The target, the photosystem II oxygen-evolving complex protein PsbP from cyanobacteria: MAESRGVEWYREWYWRSVPALVAGLVALGLTGCNTLGLSRSPESDEEMGNQYVNSGFRGDSLVSRVKPVRVGLPNGWQAAPEGNLHPSADLEAYNPDQDLFLVVLGESRAAVGPGNLEEQASNYLQILKSGFSGGTANQSRTGVNQVDSFPAVQYEVRGEVAQRPVAYLHTTVEMGEEYYQVVVWTPDDLRMANADAMRSIVQEFSAAQQ

The starting antibody Fv: VH: DVQLQESGPSLVKPSQTLSLTCSVTGDSITSGTWSWIRKFPGNRLEYMGYVDYEGDIYYNPSLKSRISITRDTSKNQYYLDLNSVTTEDTATYYCANLTRGYWGQGTLVTVSA VL: DIVLTQSPATLSVTPGNSVSLSCRASQSVEIDLHWYQQKSHESPRLLIKYAALPMSGIPSRFRGRGRGTRFRLSINSVETEDFGMYFCQQGFSLPYTFGGGTKLEIK

Predicted structure:
């Protein structure tokens, strides 16, 4: 299909050059570059701009098409309709009424290279912070050390993206031979109101049944 | 469930101050950004200003000498004062949290001798 | 101030047909462009935030797209409940501004 339908035309041009999508996702990337583009192409001819989805529903959850992971979607959360949140996300969801956003990015341990969970979490945070304007970020480690019984490192991070204050809850999860970034964010002025929801959605992330 | 409700007089004389209250239930005004917007006859919408979660204020420069926005966190209310009104200030006034998509029902204020 | 120009001013459509509404910004607003519906005697209803992200409960026939200076709201197979005014709003630069609106009416 050389000529796009309206949906596919829309997607092809829509997100490839917007640096500060949905107030927070500028430099959230992968340590290894080989997984960046292909995780978002499960059904390549079905993509009207914002209709691309890296995952599908199974019951009350969003399940990745290429990685063995899922996230449960509590009331108010829904799948991002077009892959708008991150081009390499394995899972994307948002809660529009609370202005909350979630991406999950998976990366093999082989692609990352040597290091442990603590070092990899630090690497991912440096990538996140490299996208902040103004150069200053506040970060604070939480007491969370597991998600779905897998080892995890979690940070609260506050910074500015394109001069908009944003609050992140960034969780690195070591799951078998993969690292996953489970990233939740919201405008900073909603940080306190949304704190419990942000913590809860991270714990909805889990290994998917085969 | 979050609700915003505007209250105040529906008729104000020229040169007087238009004063409105927004009462917020279901959410705290110490979270988010809380705005005033007005809609003129003919469907033109104008952003007037905000008070945010820290109490910081923004006024549209077109109104800056006449507008005041304040809040009372103990009542969970915020307020609009627009001084020295003219008939050109006749509009429906809304309180809103634009990010969350919350809008009050709006209150028509007519400025007339 | 960033000027948002909506076109057309009025769209007359038979239910079941599809329409597309345009919003152009005088300078880039990135994706900080939001769509509202307003019916007679009602407050504005936020439909789409950040150009393309629907609010809860918005029917899938509503789709937003665009970035920078050019945005569109599509309504696939218009239903009778869709008639009313549609506004775009930019949240990129203060003061925030609204478009002049497009009236969607029954043909």
């Amino acid at each position: 299909m050389a000529e796009s339908r309206g949906v596919e035309w829309y997607r092809e041009w829509y997100w490839r050059s917007v640096p500060a999508l949905v107030a927070g996702l500028v430099a959230l990337g992968l340590t290894g570059c080989n997984t960046l583009g292909l995780s978002r192409s499960p059904e390549s001819d079905e993509e009207m701009g914002n209709q691309y989805v890296n995952s599908g529903f199974r019951g009350d959850s969003l399940v990745s098409r290429v990685k063995p992971v899922r996230v449960g979607l509590p009331n108010g959360w829904q799948a991002a309709p077009e892959g708008n949140l991150h081009p390499s996300a394995d899972l994307e969801a948002y809660n529009p009424d609370q202005d909350l956003f979630l991406v999950v990015l998976g990366e093999s341990r082989a692609a990352v290279g040597p290091g442990n969970l603590e070092e990899q979490a630090s690497n991912y945070l440096q990538i996140l912070k490299s996208g902040f304007s103004g150069g200053t970020a506040n970060q604070s480690r939480t007491g969370v050390n597991q998600v779905d019984s897998f080892p995890a490192v979690q940070y609260e991070v506050r910074g500015e993206v394109a001069q908009r204050p944003v609050a992140y809850l960034h969780t690195t999860v070591e799951m078998g031979e993969e690292y996953y970034q489970v990233v939740v964010w919201t405008p900073d002025d909603l940080r306190m109101a949304n704190a419990d929801a942000m913590r809860s959605i991270v714990q909805e992330f889990s290994a998917a049944q085969q | 469930d979050v609700q915003l409700q505007e209250s105040g007089p529906s008729l104000v004389k020229p040169s007087q101050t238009l004063s409105l209250t927004c009462s917020v239930t279901g959410d705290s005004i110490t979270s988010g950004t809380w705005s005033w917007i007005r809609k003129f006859p003919g469907n033109r919408l104008e952003y007037m200003g905000y008070v945010d979660y820290e109490g910081d204020i923004y006024y549209n420069p077109s109104l800056k000498s006449r507008i005041s926005i304040t809040r009372d966190t103990s009542k969970n209310q915020y307020y609009l004062d627009l001084n020295s009104v003219t008939t050109e200030d006749t509009a429906t006034y809304y309180c809103a949290n634009l990010t969350r998509g919350y809008w009050g029902q709006g209150t028509l204020v007519t400025v007339s001798a | 101030d960033i000027v948002l120009t909506q076109s057309p001013a009025t769209l007359s459509v038979t239910p079941g047909n599809s329409v597309s509404l345009s919003c152009r910004a005088s300078q880039s607003v990135e994706i900080d462009l939001h769509w509202y519906q307003q019916k007679s005697h009602e407050s504005p209803r936020l439909l789409i935030k950040y150009a393309a992200l629907p609010m809860s409960g918005i029917p899938s026939r509503f789709r937003g797209r665009g970035r920078g200076t050019r945005f569109r709201l599509s309504i696939n197979s218009v239903e009778t409940e869709d008639f009313g005014m549609y506004f775009c709003q930019q949240g990129f630069s203060l003061p925030y501004t609204f478009g002049g609106g497009t009236k969607l009416e029954i043909k």

Antibody residues are marked HC (heavy chain) or LC (light chain) and numbered sequentially along each chain; unmarked residues are the target's. At the start, the HC meets helical D188, D189 and L190, along with Q98 and D99. The LC reaches strand residues Y94, D99, F101 and R164, loop residues P96 and D97, and the N-terminal region. All structures and binding changes here are computed, and no measurement has confirmed them.

Each design is compared with the parent sequence, the best one so far.

The first design combines HC G32H, HC Y53G, LC D32E and LC A52W. HC G32 shares a backbone hydrogen bond with D189, HC Y53 bonds to D188 and rests against D189, LC D32 forms a salt bridge with R164, and LC A52 grazes P81 and N84. The design comes out far behind in the prediction and is dropped. With no reliable pose, the loss cannot be traced to any one edit.

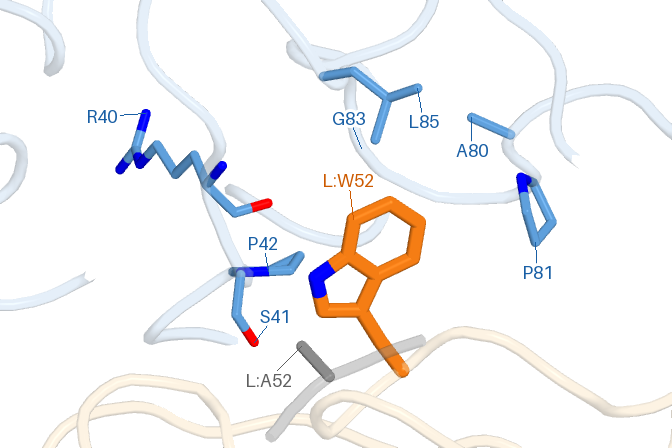
LC A52W near the target's S41, P81 and L85, with the old side chain gray, the new one orange and target residues blue. Here and below, any dashes link polar atoms that lie close in one sampled model; some don't hold up in repeat predictions, and the text doesn't count them.

HC Y53H, in CDR-H2, replaces the tyrosine touching D188 and D189 with a smaller ring. This design is expected to be a stronger binder and becomes the parent sequence. The histidine keeps only the packing on D189, but the pose shifts: LC R65 gains a salt bridge to D45 and touches M48, while the LC G66 backbone bonds to S41. The gain may owe more to this repositioning than to the histidine's own contact.

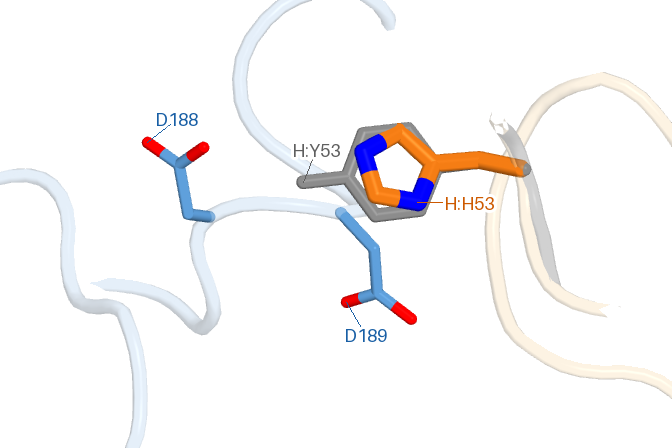
HC Y53H beside D188 and D189, with the old binder overlaid on the new pose.

LC Y96Q removes a CDR-L3 ring that only brushes R164. The design scores level with the parent sequence, which stays. The glutamine finds no steady partner, and LC R67 slips off E43, suggesting that neither lost contact contributes much.

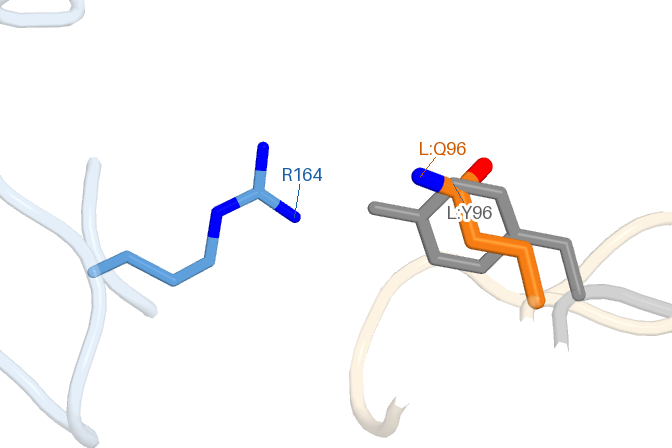
LC Y96Q near R164.

LC G91T adds a side chain to a residue whose backbone hydrogen-bonds to R164. Predicted binding is essentially unchanged, and the edit is left behind. Threonine makes the same bond, and HC T99 settles against D99. The backbone probably does the work here, with room to spare for a small side chain.

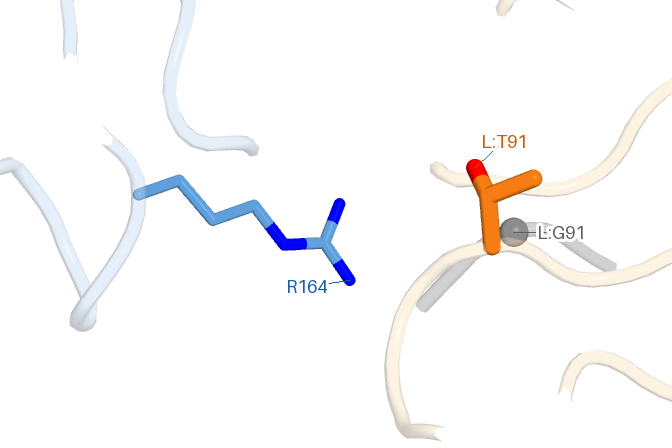
LC G91T beside R164.

LC I31S exchanges a CDR-L1 isoleucine, now in light contact with S41, for a small polar residue. The design comes out ahead in the prediction, and the edit is kept. Serine hydrogen-bonds to E8 in a shifted pose, while LC R65 leaves M48 and LC G66 loses its bonds to S41 and P42. The new bond may help, though so much rearrangement leaves the cause uncertain.

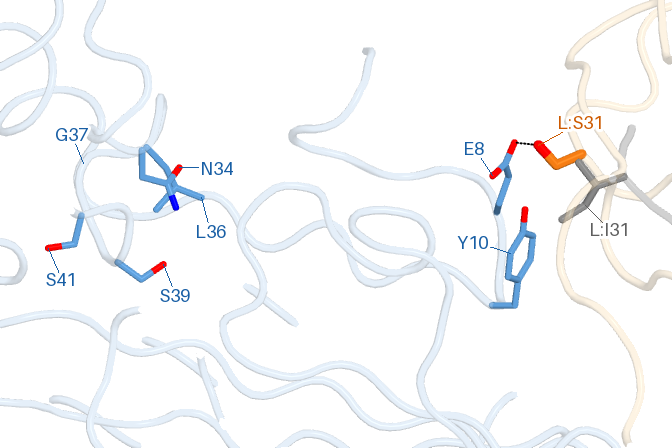
LC I31S with E8, L36 and S41 nearby.

LC L53M alters a CDR-L2 leucine lying against P81, N84, Y94 and F101. The prediction hardly moves, so the parent sequence stands. Methionine packs against L85, Y94 and F101. LC S56 gains a backbone bond to D97, while HC R100 loses its bond to D97 and LC P54 its bond to Y94. Either hydrophobic side chain seems to suit this aromatic patch.

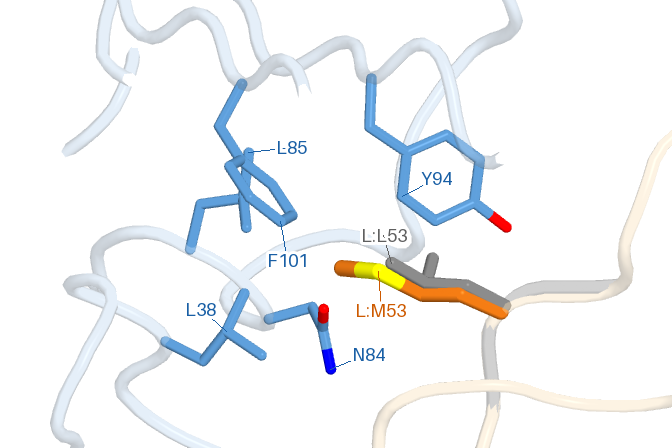
LC L53M near L85, Y94 and F101, with the old binder overlaid on the new pose.

HC S31L and HC R100L arrive together. The serine skims D189, L190 and A193; the arginine bonds to the D97 backbone and leans on Q98. This design scores above the parent sequence and replaces it. HC L31 packs against A193, HC L100 against Q98 and L190, and LC Y50 gains packing on D99. Covering the helix's nonpolar side chains plausibly outweighs the lost bond, although the two leucines' contributions cannot be separated.

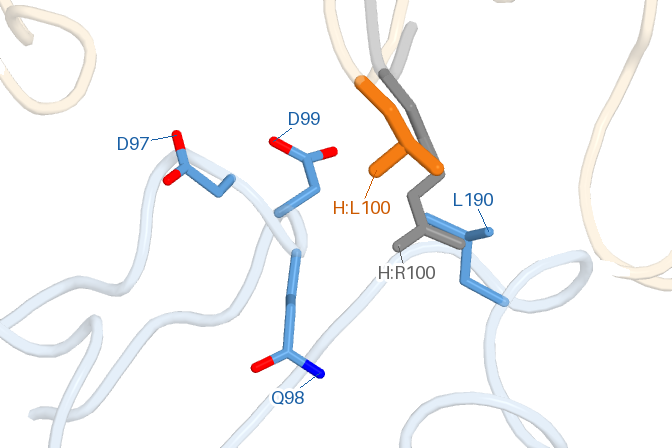
HC R100L among D97, Q98, D99 and L190.

Next come LC S31K and LC Y50F. The serine has no steady contact by now, while the tyrosine hydrogen-bonds to D99 and packs against D99 and F101. The result is expected to be a much weaker binder and is discarded. The lysine finds no lasting partner, and the phenylalanine retains only F101. Losing the hydroxyl that bonds to D99 is a likely cause, but the lysine may contribute.

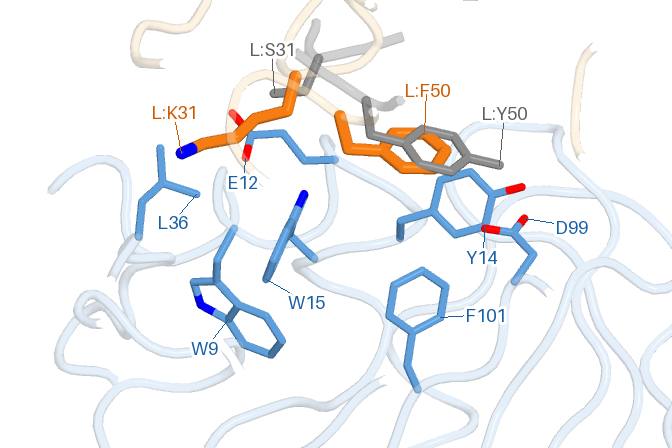
LC Y50F and LC S31K, shown with W9, E12, D99 and F101.

LC S56E changes a CDR-L2 serine that hydrogen-bonds to D97. The design scores far below the parent sequence and is set aside. No dependable pose emerges, but chemistry suggests a reason: a small hydrogen-bond donor gives way to a longer, negatively charged side chain beside an aspartate.

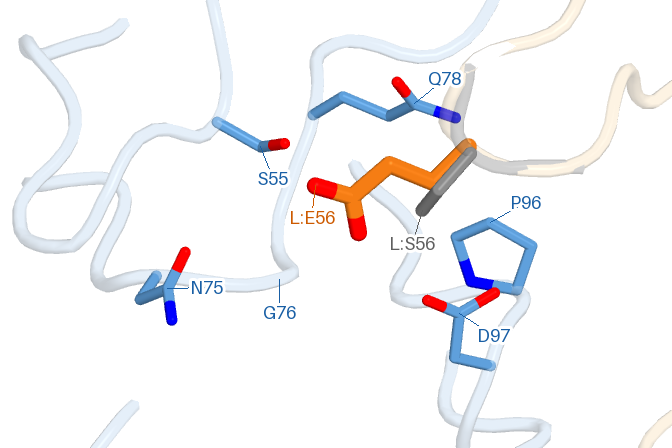
LC S56E near Q78, P96 and D97, with the variant overlaid on the earlier design's pose.

LC E30D shortens an acidic residue that initially paired with R164 but now has no steady contact. The design comes out about even in the prediction and is not adopted. Aspartate just reaches P19 and A20, and LC R67 packs against R16; these peripheral contacts apparently add little.

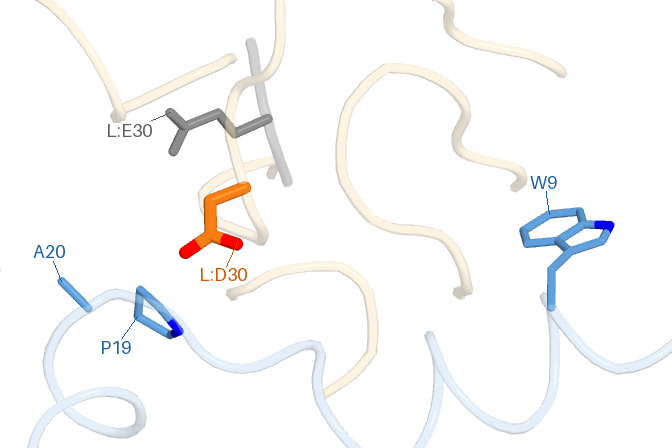
LC E30D near W9, P19 and A20.

HC H53Y restores the original tyrosine where histidine rests on D189, and LC L53M again replaces the leucine against Y94 and F101. The pair scores about the same as the parent sequence, which is retained. Tyrosine recovers the D188 bond and packs against both aspartates, while methionine keeps the leucine's partners. LC K49 adds packing on P96, and LC S56 a backbone bond to D97. More contacts need not improve predicted binding, and histidine's earlier advantage may depend on its context.

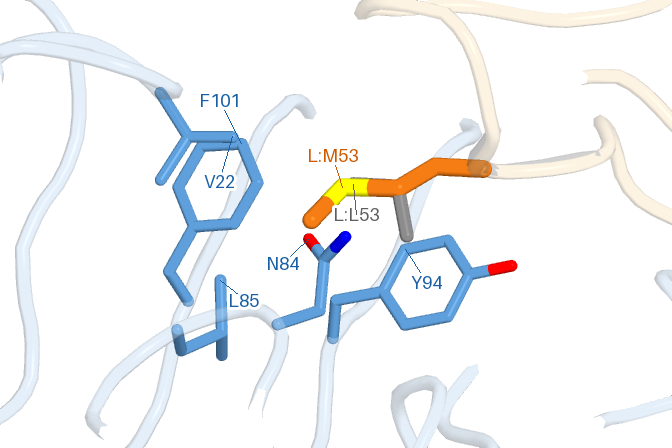
LC L53M near Y94 and F101, with the old binder overlaid on the new pose.

Another design joins LC V29P, LC E30D, LC S31F and LC L53M. The CDR-L1 residues being replaced have no steady target contact; the leucine touches Y94 and F101. This combination is expected to be a stronger binder, and all four edits carry forward. The new CDR-L1 residues also lack steady partners, but methionine adds P96 to its packing. LC R67 meets W9, LC S56 gains a backbone bond to D97, and LC P54 loses its bond to Y94. Since LC E30D and LC L53M were each neutral alone, a reshaped loop or a joint effect may be responsible; the contacts do not settle it.

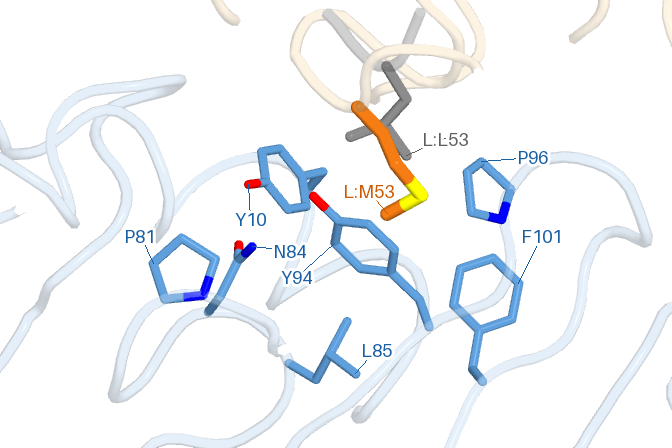
LC L53M with Y94, P96 and F101.

HC L31Q, HC G32E, LC Y50W and LC S56F are tried together. HC L31 lies against M192 and A193, HC G32 bonds to the D189 backbone, LC Y50 holds D99 and F101, and LC S56 bonds to D97 through both backbone and side chain. The design falls far behind in the prediction and is rejected. It has no trustworthy pose. Lost hydroxyls, added bulk or a new acid beside D189 could each be responsible.

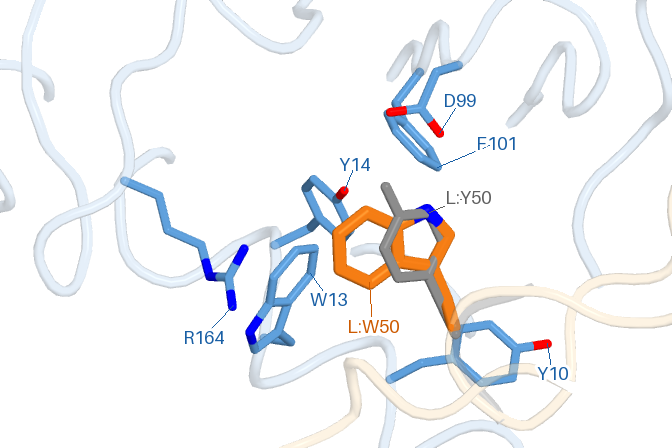
LC Y50W near D99, F101 and R164, with the variant overlaid on the earlier design's pose.

HC T99K is combined with LC Y50M, LC A51Y and LC A52L. The threonine rests on D99, the tyrosine engages D99 and F101, and neither alanine has a steady contact. This design scores far below the parent sequence, which remains in place. The lysine touches P187 and forms a salt bridge with D189, methionine keeps only F101, LC Y51 grazes W13, and LC L52 meets N84. Elsewhere, LC D30 pairs with R164 and LC R65 touches M48. The new salt bridges apparently cannot offset the damage, which may stem from both HC 99 and LC 50 leaving D99.

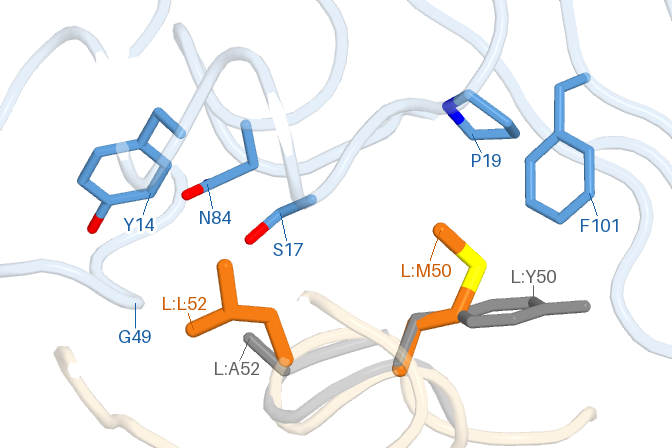
LC Y50M and LC A52L near P19, N84 and F101, with the old binder overlaid on the new pose.

The best design overall is the one completed by LC V29P, LC E30D, LC S31F and LC L53M, which also carries HC S31L, HC Y53H and HC R100L. It comes out far ahead of the start in the prediction, with a confidently modelled interface.

Its sequence: VH: DVQLQESGPSLVKPSQTLSLTCSVTGDSITLGTWSWIRKFPGNRLEYMGYVDHEGDIYYNPSLKSRISITRDTSKNQYYLDLNSVTTEDTATYYCANLTLGYWGQGTLVTVSA VL: DIVLTQSPATLSVTPGNSVSLSCRASQSPDFDLHWYQQKSHESPRLLIKYAAMPMSGIPSRFRGRGRGTRFRLSINSVETEDFGMYFCQQGFSLPYTFGGGTKLEIK

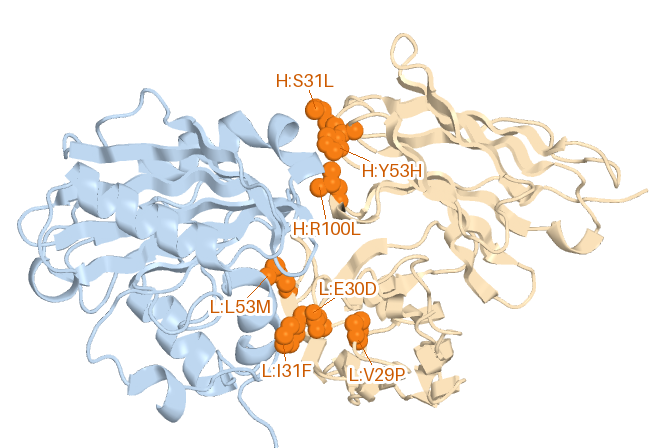
The whole final complex, with the target pale blue, the binder pale orange and side chains that differ from the start as orange spheres.

Against this target, the predictions favor polar partners for the charged residues, with hydrophobic packing around them. D99 is held by a salt bridge from LC K49, packing from HC T99 and the hydroxyl of LC Y50. D97 suits a small donor, LC S56. D189 takes hydrogen bonds from HC G32 and HC T33, with histidine or tyrosine alongside at HC 53. R164 pairs with LC D32 and the backbones of LC G91 and LC F92. Leucines at HC 31 and HC 100, favored as a pair, cover L190, M192 and A193, while leucine or methionine at LC 53 fits Y94 and F101.

The clearest thing to avoid is glutamate at LC 56, beside D97. Replacing LC Y50 or HC G32, or enlarging LC A52, also accompanies large predicted losses every time, though always alongside other edits. The predictions give more reason to preserve these central contacts than to add new ones at the rim.